# Substitutions in an antibody Fv against the KTSC domain

The target was the KTSC domain: MYFYDKCLNQEIIMKKVKSSNISYIGYFESDSLLYICFNETESVYRYKNIPKSLYNKLMEAKSKGTFLSEKIKPFPKKYSYKKLKGGIYAR

The starting Fv, numbered sequentially along each chain: VH: QVQLVQSGAEVKKPGASVKVSCKASGYTFIFHAINWVRQATGQGLEWMGGMLPVLNLAGYAQKFQGRVTMTTNTAISTAYMELSSLRSEDTAVYYCVREQVVAGPDYEDEIFDPWGQGTLVTVSS VL: QSVLTQPPSASGTPGQRVTISCSGSSSNIGANGVSWYQQLPGTAPKLLIYSNNNRPSGVPDRFSGSKSGTSASLAIGGLQSEDEADYYCAASERGSFFGQVFGGGTRLTVL

A model of the two together, with the target as the first chain:
Amino acid sequence: MYFYDKCLNQEIIMKKVKSSNISYIGYFESDSLLYICFNETESVYRYKNIPKSLYNKLMEAKSKGTFLSEKIKPFPKKYSYKKLKGGIYAR
Amino acid sequence: QVQLVQSGAEVKKPGASVKVSCKASGYTFIFHAINWVRQATGQGLEWMGGMLPVLNLAGYAQKFQGRVTMTTNTAISTAYMELSSLRSEDTAVYYCVREQVVAGPDYEDEIFDPWGQGTLVTVSS
Amino acid sequence: QSVLTQPPSASGTPGQRVTISCSGSSSNIGANGVSWYQQLPGTAPKLLIYSNNNRPSGVPDRFSGSKSGTSASLAIGGLQSEDEADYYCAASERGSFFGQVFGGGTRLTVL
């Protein structure tokens, strides 16, 4: 599954995950960008300045929703985010 | 200046097909979707579908699924819309329009700008 | 029929202020920015307002937009005879890769 970041002109690989509130997670390593698609809204959010090690811990977490809420969302100045336009698609 | 220039008016019989062209200039063609919107005389705007050239990805409104094909020739920055099995109800002006992402501080939005001049397709026996 | 609901007509006299309403749902206007398009007689639509209340370069400041919940409004102050046109609201649907849903259009007459 994919998401196209129209402002960066970049296709992002989005991985389906088992979570009550997250449907897909993507990571663009060269720019340290994390992409989260939420179940309820189907909206994609891009988080900046996410190191690869933090992304790996998120993907290994038992509860990805809890990890996001405790380790990323509380630090909006460090991990600033934006709601993006578009949706998830298959090729 | 960003510009979309469409092919000329067409007269078709029921059951035929039409292919309208849309030549783009003044921007990087492959990074912006071209959408197609039609307008029957005295009626509102109706979205038909869109095509993003960089991904070679098209999506169509359910009403037109199976009758419409949207393609591009990226070497000449040109988009095409082909509508088959024409009926009198397909008589309309057909517009191509560039879809552009505009960024705000908290979210992105999409707009249609610019529009082509329109192509009248008349379907009559 | 149109996904977004607009009055079919509106009118005003030169110098007055007129508003045009647009009603949608949580999946379109409630989730995404609202655009307004002006269509002068015999011409293609032109972008007038985007992201609820922003004007592109070249659009006079007497055109303004607003949004509340699932409804939007276009206001035209200092009405002029050249404002006689059809006006369409539009928004993307949530989760859609392409396109916008449109209102049915409002024909503005300047009396």
């Amino acid at each position: 599954m994919y998401f196209y970041d129209k402002c960066l002109n970049q296709e992002i690989i989005m991985k389906k995950v088992k979570s009550s509130n997250i449907s897909y997670i993507g990571y663009f390593e060269s720019d340290s960008l994390l992409y989260i698609c939420f179940n309820e809204t189907e909206s994609v959010y891009r988080y900046k300045n996410i190191p690869k090690s933090l992304y790996n811990k998120l993907m290994e977490a038992k509860s990805k929703g809890t990890f996001l809420s405790e380790k990323i969302k509380p630090f909006p100045k460090k991990y600033s985010y934006k709601k993006l336009k578009g949706g998830i698609y298959a090729r | 200046q960003v510009q979309l220039v469409q092919s000329g008016a067409e007269v078709k019989k029921p059951g035929a097909s039409v292919k309208v062209s849309c030549k783009a200039s003044g921007y990087t063609f492959i990074f912006h979707a071209i959408n197609w919107v039609r307008q029957a005389t005295g009626q509102g705007l109706e979205w038909m579908g869109g095509m993003l050239p960089v991904l070679n990805l098209a999506g169509y409104a359910q009403k037109f699924q199976g009758r419409v094909t949207m393609t591009t020739n990226t070497a000449i920055s040109t988009a095409y819309m082909e509508l088959s099995s024409l009926r009198s109800e397909d008589t309309a002006v057909y517009y191509c329009v560039r879809e552009q992402v505009v960024a705000g501080p908290d979210y992105e939005d999409e707009i249609f700008d610019p529009w082509g001049q329109g192509t009248l397709v008349t379907v009559s026996s | 029929q149109s996904v977004l609901t607009q009055p079919p007509s509106a009118s005003g006299t030169p110098g007055q202020r007129v508003t045009i309403s647009c009603s949608g749902s949580s999946s379109n206007i409630g989730a995404n920015g609202v655009s307004w398009y002006q269509q002068l007689p015999g011409t293609a639509p032109k972008l007038l307002i985007y992201s609820n209340n922003n004007r592109p370069s070249g659009v006079p400041d007497r055109f303004s937009g607003s949004k509340s919940g699932t409804s939007a409004s276009l206001a035209i102050g200092g009405l002029q005879s050249e404002d006689e046109a059809d006006y369409y609201c539009a928004a993307s649907e949530r989760g859609s890769f392409f396109g916008q849903v449109f209102g049915g259009g409002t024909r503005l007459t300047v009396l």

Every effect on binding described here was computed from a predicted structure of the interface, and neither structures nor outcomes were measured.

## Trial 1: VH F31L, L55F and D109M

Together, VH F31L, L55F and D109M were predicted to be damaging. In the starting design, VH Phe31 rested against target Asn9, VH Leu55 lay against target Tyr4 and Tyr89, and VH Asp109 grazed target Lys85. The variant could not be placed reliably on the target, so no single substitution could be blamed.

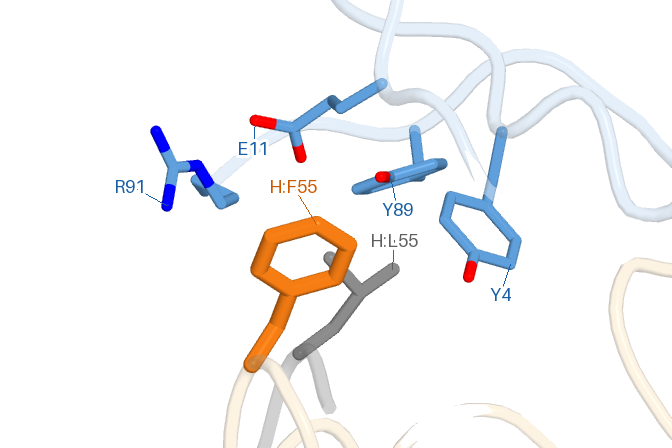
VH L55F near target Tyr4, Glu11, Tyr89 and Arg91, with the old side chain gray, the new one orange and target residues blue. These views use one predicted model apiece and draw its polar contacts as dashes; the text follows the consensus of the predictions, so the two can differ.

## Trial 2: VL S92N and R94A

The prediction for VL S92N with R94A, both in CDR-L3, was also damaging. VL Ser92 had only brushed target Lys85, while VL Arg94 had leaned on target Thr41. Alanine was probably too short to keep that packing, though the variant's binding mode was too uncertain to confirm it.

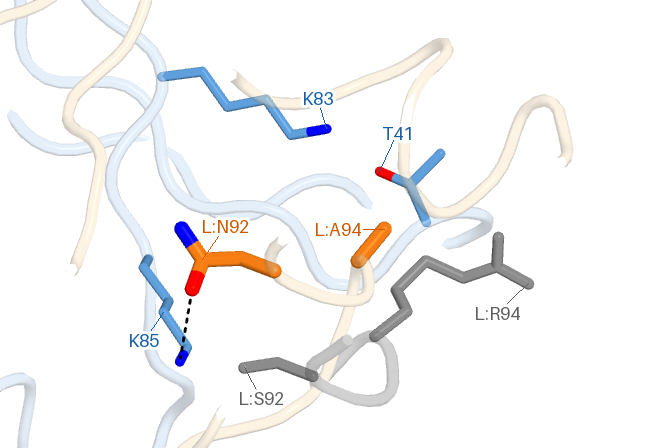
VL R94A and S92N with target Thr41, Lys83 and Lys85.

## Trial 3: VH E108W, VL A31Y and R94Y

Combining VH E108W with VL A31Y and R94Y was predicted to be damaging. VH Glu108, in CDR-H3, had packed against target Cys7, Leu84 and Lys85 and hydrogen-bonded to the backbone of Lys83 and Lys85. The VL Ala31 backbone had also bonded to target Lys83, and VL Arg94 had touched target Thr41. No dependable structure emerged, but three new aromatic side chains may have crowded this region.

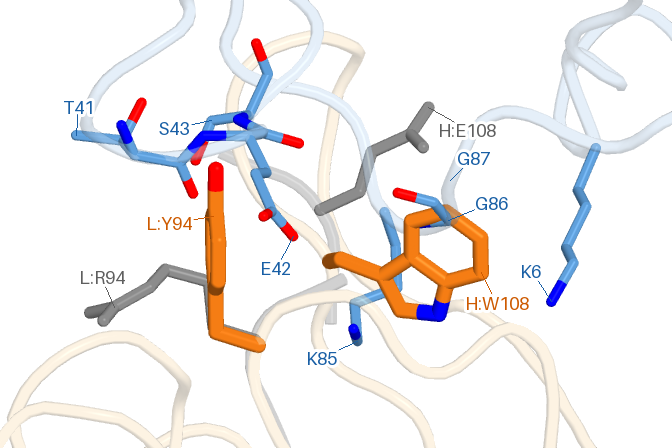
VH E108W and VL R94Y laid onto the earlier design's pose, near target Lys6, Thr41, Glu42 and Lys85.

## Trial 4: VL F97M

VL F97M was predicted to be advantageous, and the variant became the current lead. In CDR-L3, phenylalanine had packed against target Tyr89 and made a backbone hydrogen bond to target Lys6. Methionine kept the packing without that bond. Elsewhere, VH Glu110 gained packing against target Lys6, and VH Glu108 lost its packing against target Lys85. A flexible hydrophobic chain may have fitted beside the target tyrosine more easily than a rigid ring.

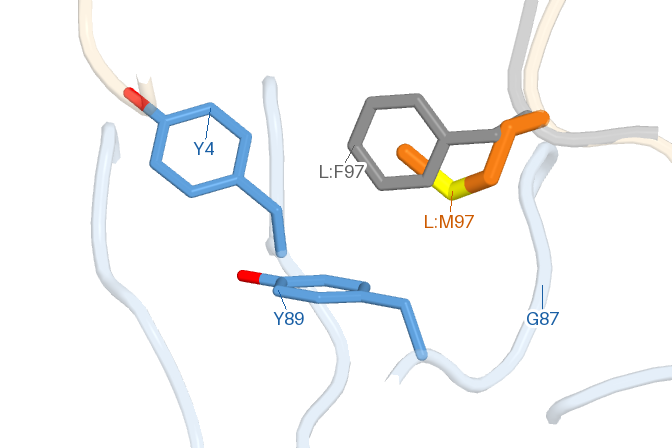
VL F97M beside target Tyr4, Gly87 and Tyr89.

## Trial 5: VL R94H

VL R94H came out as tolerated, with predicted binding about the same, and was not carried forward. Histidine kept arginine's packing against target Thr41 and added a hydrogen bond to that residue's backbone. The extra bond brought no evident benefit.

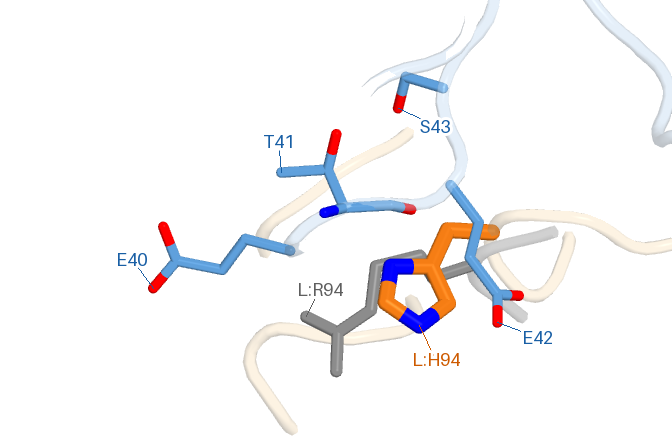
VL R94H with target Glu40, Thr41, Glu42 and Ser43.

## Trial 6: VH D106Q and E108W

The pair VH D106Q and E108W was predicted to be severely damaging. Both original residues had made backbone-to-backbone hydrogen bonds with target Lys83, holding CDR-H3 against a target strand. Tryptophan removed a negative charge from near target Asp5, yet the variant had no convincing position on the target. The new side chains may have disturbed the loop shape needed for backbone pairing.

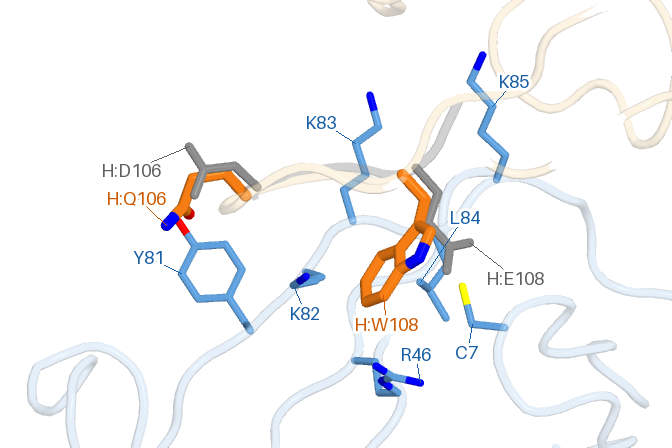
VH E108W and D106Q near target Cys7, Arg46 and Tyr81 through Lys85.

## Trial 7: VL S92G

Predicted to be tolerated, VL S92G left the current lead in place. Serine was by now hydrogen-bonded to target Lys85, whereas glycine hardly reached it. That bond seemed to contribute little in this design.

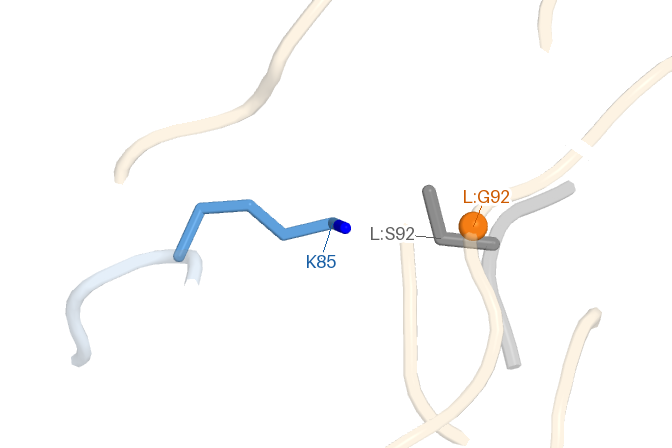
VL S92G next to target Lys85.

## Trial 8: VH E110L and VL N32S

VH E110L with VL N32S was predicted to be advantageous, and both joined VL F97M in the current lead. VH Leu110 gave up glutamate's salt bridge and packing with target Lys6 but stayed against target Lys85. In CDR-L1, VL Asn32 had skimmed target Lys83 and Lys85, and the shorter serine hydrogen-bonded to Lys85. VH Glu108 also regained its packing against that lysine and its bond to the lysine's backbone.

Lysine has a hydrocarbon stem and a charged tip, so a nonpolar partner and a polar one plausibly suited it. The trial did not separate their contributions.

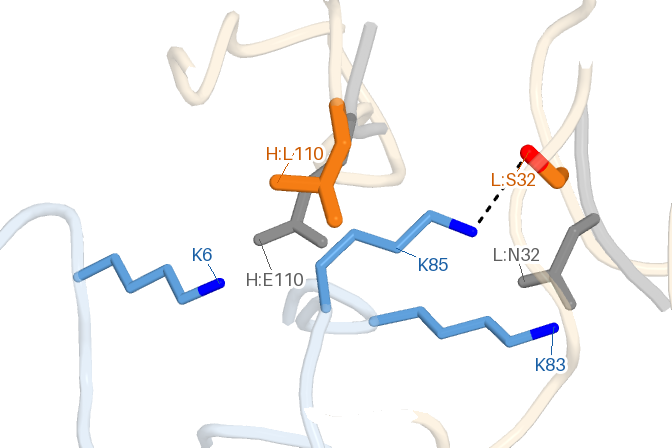
VH E110L and VL N32S with target Lys6, Lys83 and Lys85.

## Trial 9: VH L57R, G104S and Y107R

A strongly damaging prediction followed VH L57R, G104S and Y107R. VH Leu57 had rested on target Tyr89, the VH Gly104 backbone had bonded to target Lys82, and VH Tyr107 had lightly touched target Lys82 and Lys83. Two added arginines may have been repelled by this lysine-rich site, although there was no trustworthy complex to inspect.

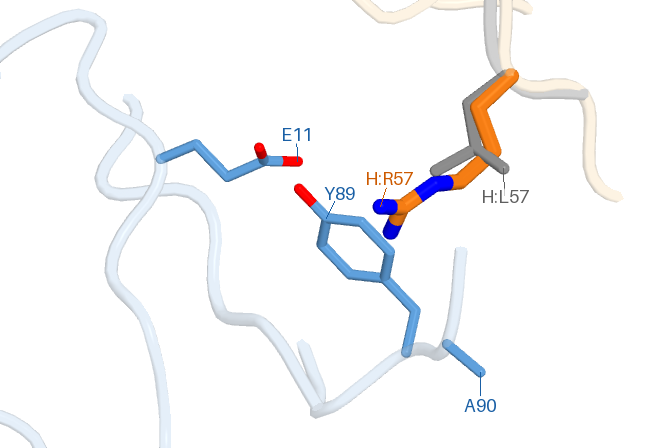
VH L57R laid onto the earlier design's pose, near target Glu11, Tyr89 and Ala90.

## Trial 10: VH V54W, VL A31L and M97L

As a set, VH V54W, VL A31L and VL M97L were predicted to be advantageous, and all three entered the current lead. In CDR-H2, VH Trp54 met target Tyr4 as valine had, but offered a broader surface. VL Leu97 preserved the contacts methionine then made: packing against target Gly87 and Tyr89, and a backbone bond to target Lys6. Where VL Ala31 had only grazed the target, leucine reached target Thr41 and made a backbone bond to target Lys83.

VL Arg94 also gained a bond to the target Glu40 backbone and packing against Glu42. Meanwhile, VH Gly104 lost its bond to target Lys82, and VH Glu108 its packing against target Lys85. Fuller hydrophobic contact may explain the net gain, but no one substitution could take the credit.

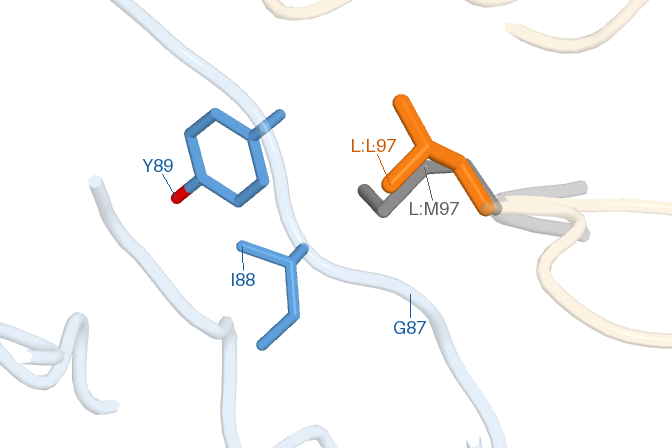
VL M97L beside target Gly87, Ile88 and Tyr89.

## Trial 11: VL S92N

On its own, VL S92N was predicted to be damaging. Serine and asparagine both packed against target Lys85, so the contacts did not explain the loss. Since glycine had been tolerated earlier, the position may have preferred small residues.

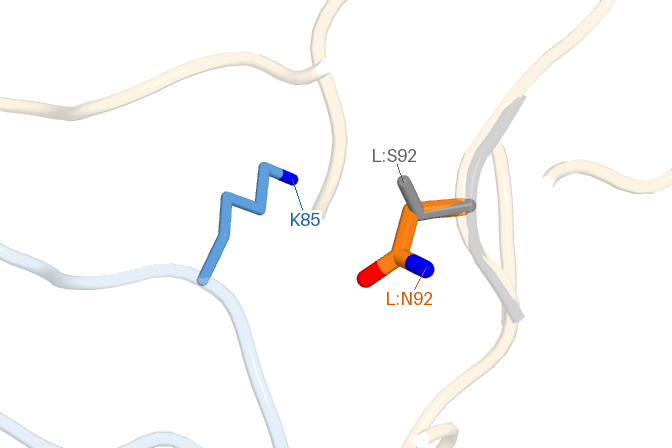
VL S92N next to target Lys85.

## Trial 12: VH L110T

VH L110T was severely damaging in the prediction. Threonine still lay against target Lys85, but VH Glu108 lost its bond to that lysine's backbone, and VL Ser92 lost its packing there. New contacts, including a salt bridge from VH Glu108 to target Arg46, did not compensate. The shorter, more polar side chain may have let CDR-H3 settle less favorably.

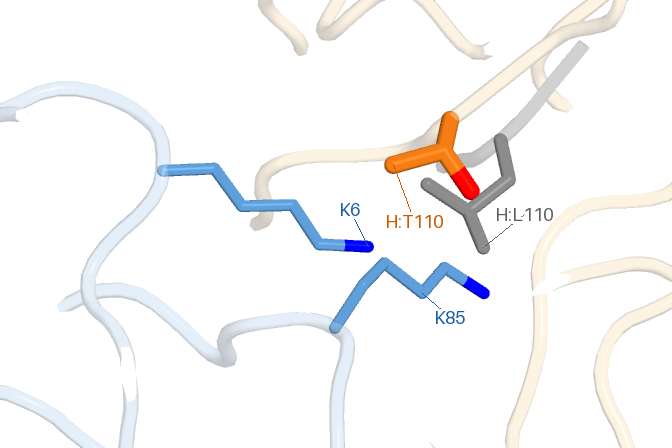
VH L110T with target Lys6 and Lys85.

## Trial 13: VL L31R, G33S and G95F

Made together, VL L31R, G33S and G95F were predicted to be highly damaging. VL Leu31 had engaged target Thr41 and Lys83, while VL Gly33 had just reached target Lys85, and VL Gly95 had brushed target Glu42 and Gly87. The variant's placement was unresolved. Positive charge near the lysines and the loss of two flexible glycines were both possible causes.

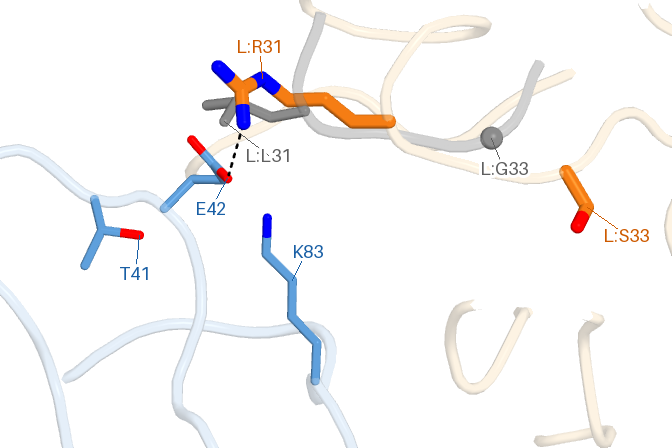
VL L31R and G33S near target Thr41, Glu42 and Lys83.

## Trial 14: VL G33S, S92N and R94A

The combination of VL G33S, S92N and R94A was predicted to be damaging. VL Ser33, like glycine, scarcely met target Lys85, while VL Asn92 added a hydrogen bond to it. VL Ala94 lost arginine's bond to target Glu40 and most of its contact with Thr41 and Glu42. VH Gly104 recovered its bond to target Lys82, but VH Glu108 lost its bond to target Lys85. Because S92N had been damaging alone, the result could not be pinned on the missing arginine.

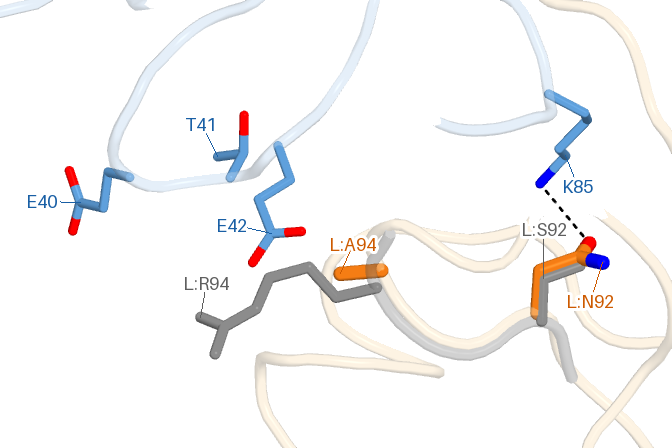
VL R94A and S92N with target Glu40, Thr41, Glu42 and Lys85.

## Trial 15: VH D109N

VH D109N was predicted to be severely damaging. In the current lead, aspartate formed a salt bridge with target Lys85, whereas the similarly sized but neutral asparagine held no consistent contact. VH Asp106 also lost its backbone bond to target Lys83, and VH Glu108 its packing against target Cys7. The charge therefore appeared to help anchor much of CDR-H3.

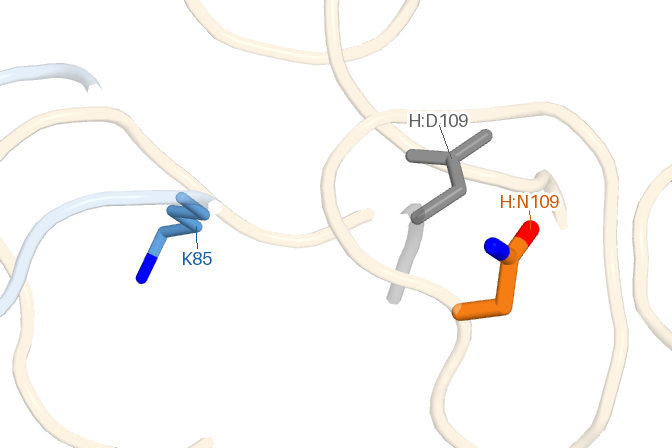
VH D109N next to target Lys85.

## The design with VH V54W and E110L, and VL A31L, N32S and F97L

The best design came from trial 10: VH: QVQLVQSGAEVKKPGASVKVSCKASGYTFIFHAINWVRQATGQGLEWMGGMLPWLNLAGYAQKFQGRVTMTTNTAISTAYMELSSLRSEDTAVYYCVREQVVAGPDYEDLIFDPWGQGTLVTVSS VL: QSVLTQPPSASGTPGQRVTISCSGSSSNIGLSGVSWYQQLPGTAPKLLIYSNNNRPSGVPDRFSGSKSGTSASLAIGGLQSEDEADYYCAASERGSLFGQVFGGGTRLTVL

Its predicted binding was far better than that of the starting design, with moderate confidence in the modelled interface.

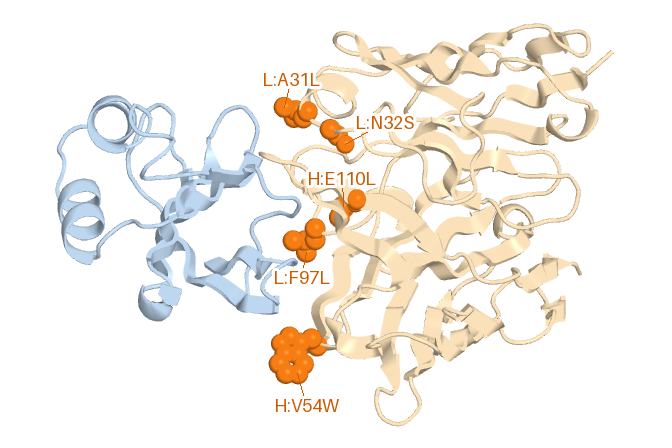
The whole complex, with the target pale blue, the binder pale orange and side chains that differ from the start as orange spheres.

## What the target wanted from a binder

The predictions favored surrounding target Lys85 with a negative charge at VH 109, leucine at VH 110, serine at VL 32 and a small residue at VL 92. Alongside these, VH Asp106 and Glu108 paired with the target Lys83 backbone, and VH Glu99, never varied, formed a salt bridge with target Lys6.

They also favored hydrophobic cover for target Tyr4 and Tyr89, supplied by VH 52, 54, 55 and 57 and a nonaromatic side chain at VL 97. Near target Thr41, the preferred design had leucine at VL 31 and arginine at VL 94, where histidine had also been tolerated.

The clearest things to avoid were neutralizing VH Asp109, threonine at VH 110 and asparagine at VL 92. Tryptophan at VH 108 and extra arginines also looked unfavorable, though they were tried only alongside other substitutions.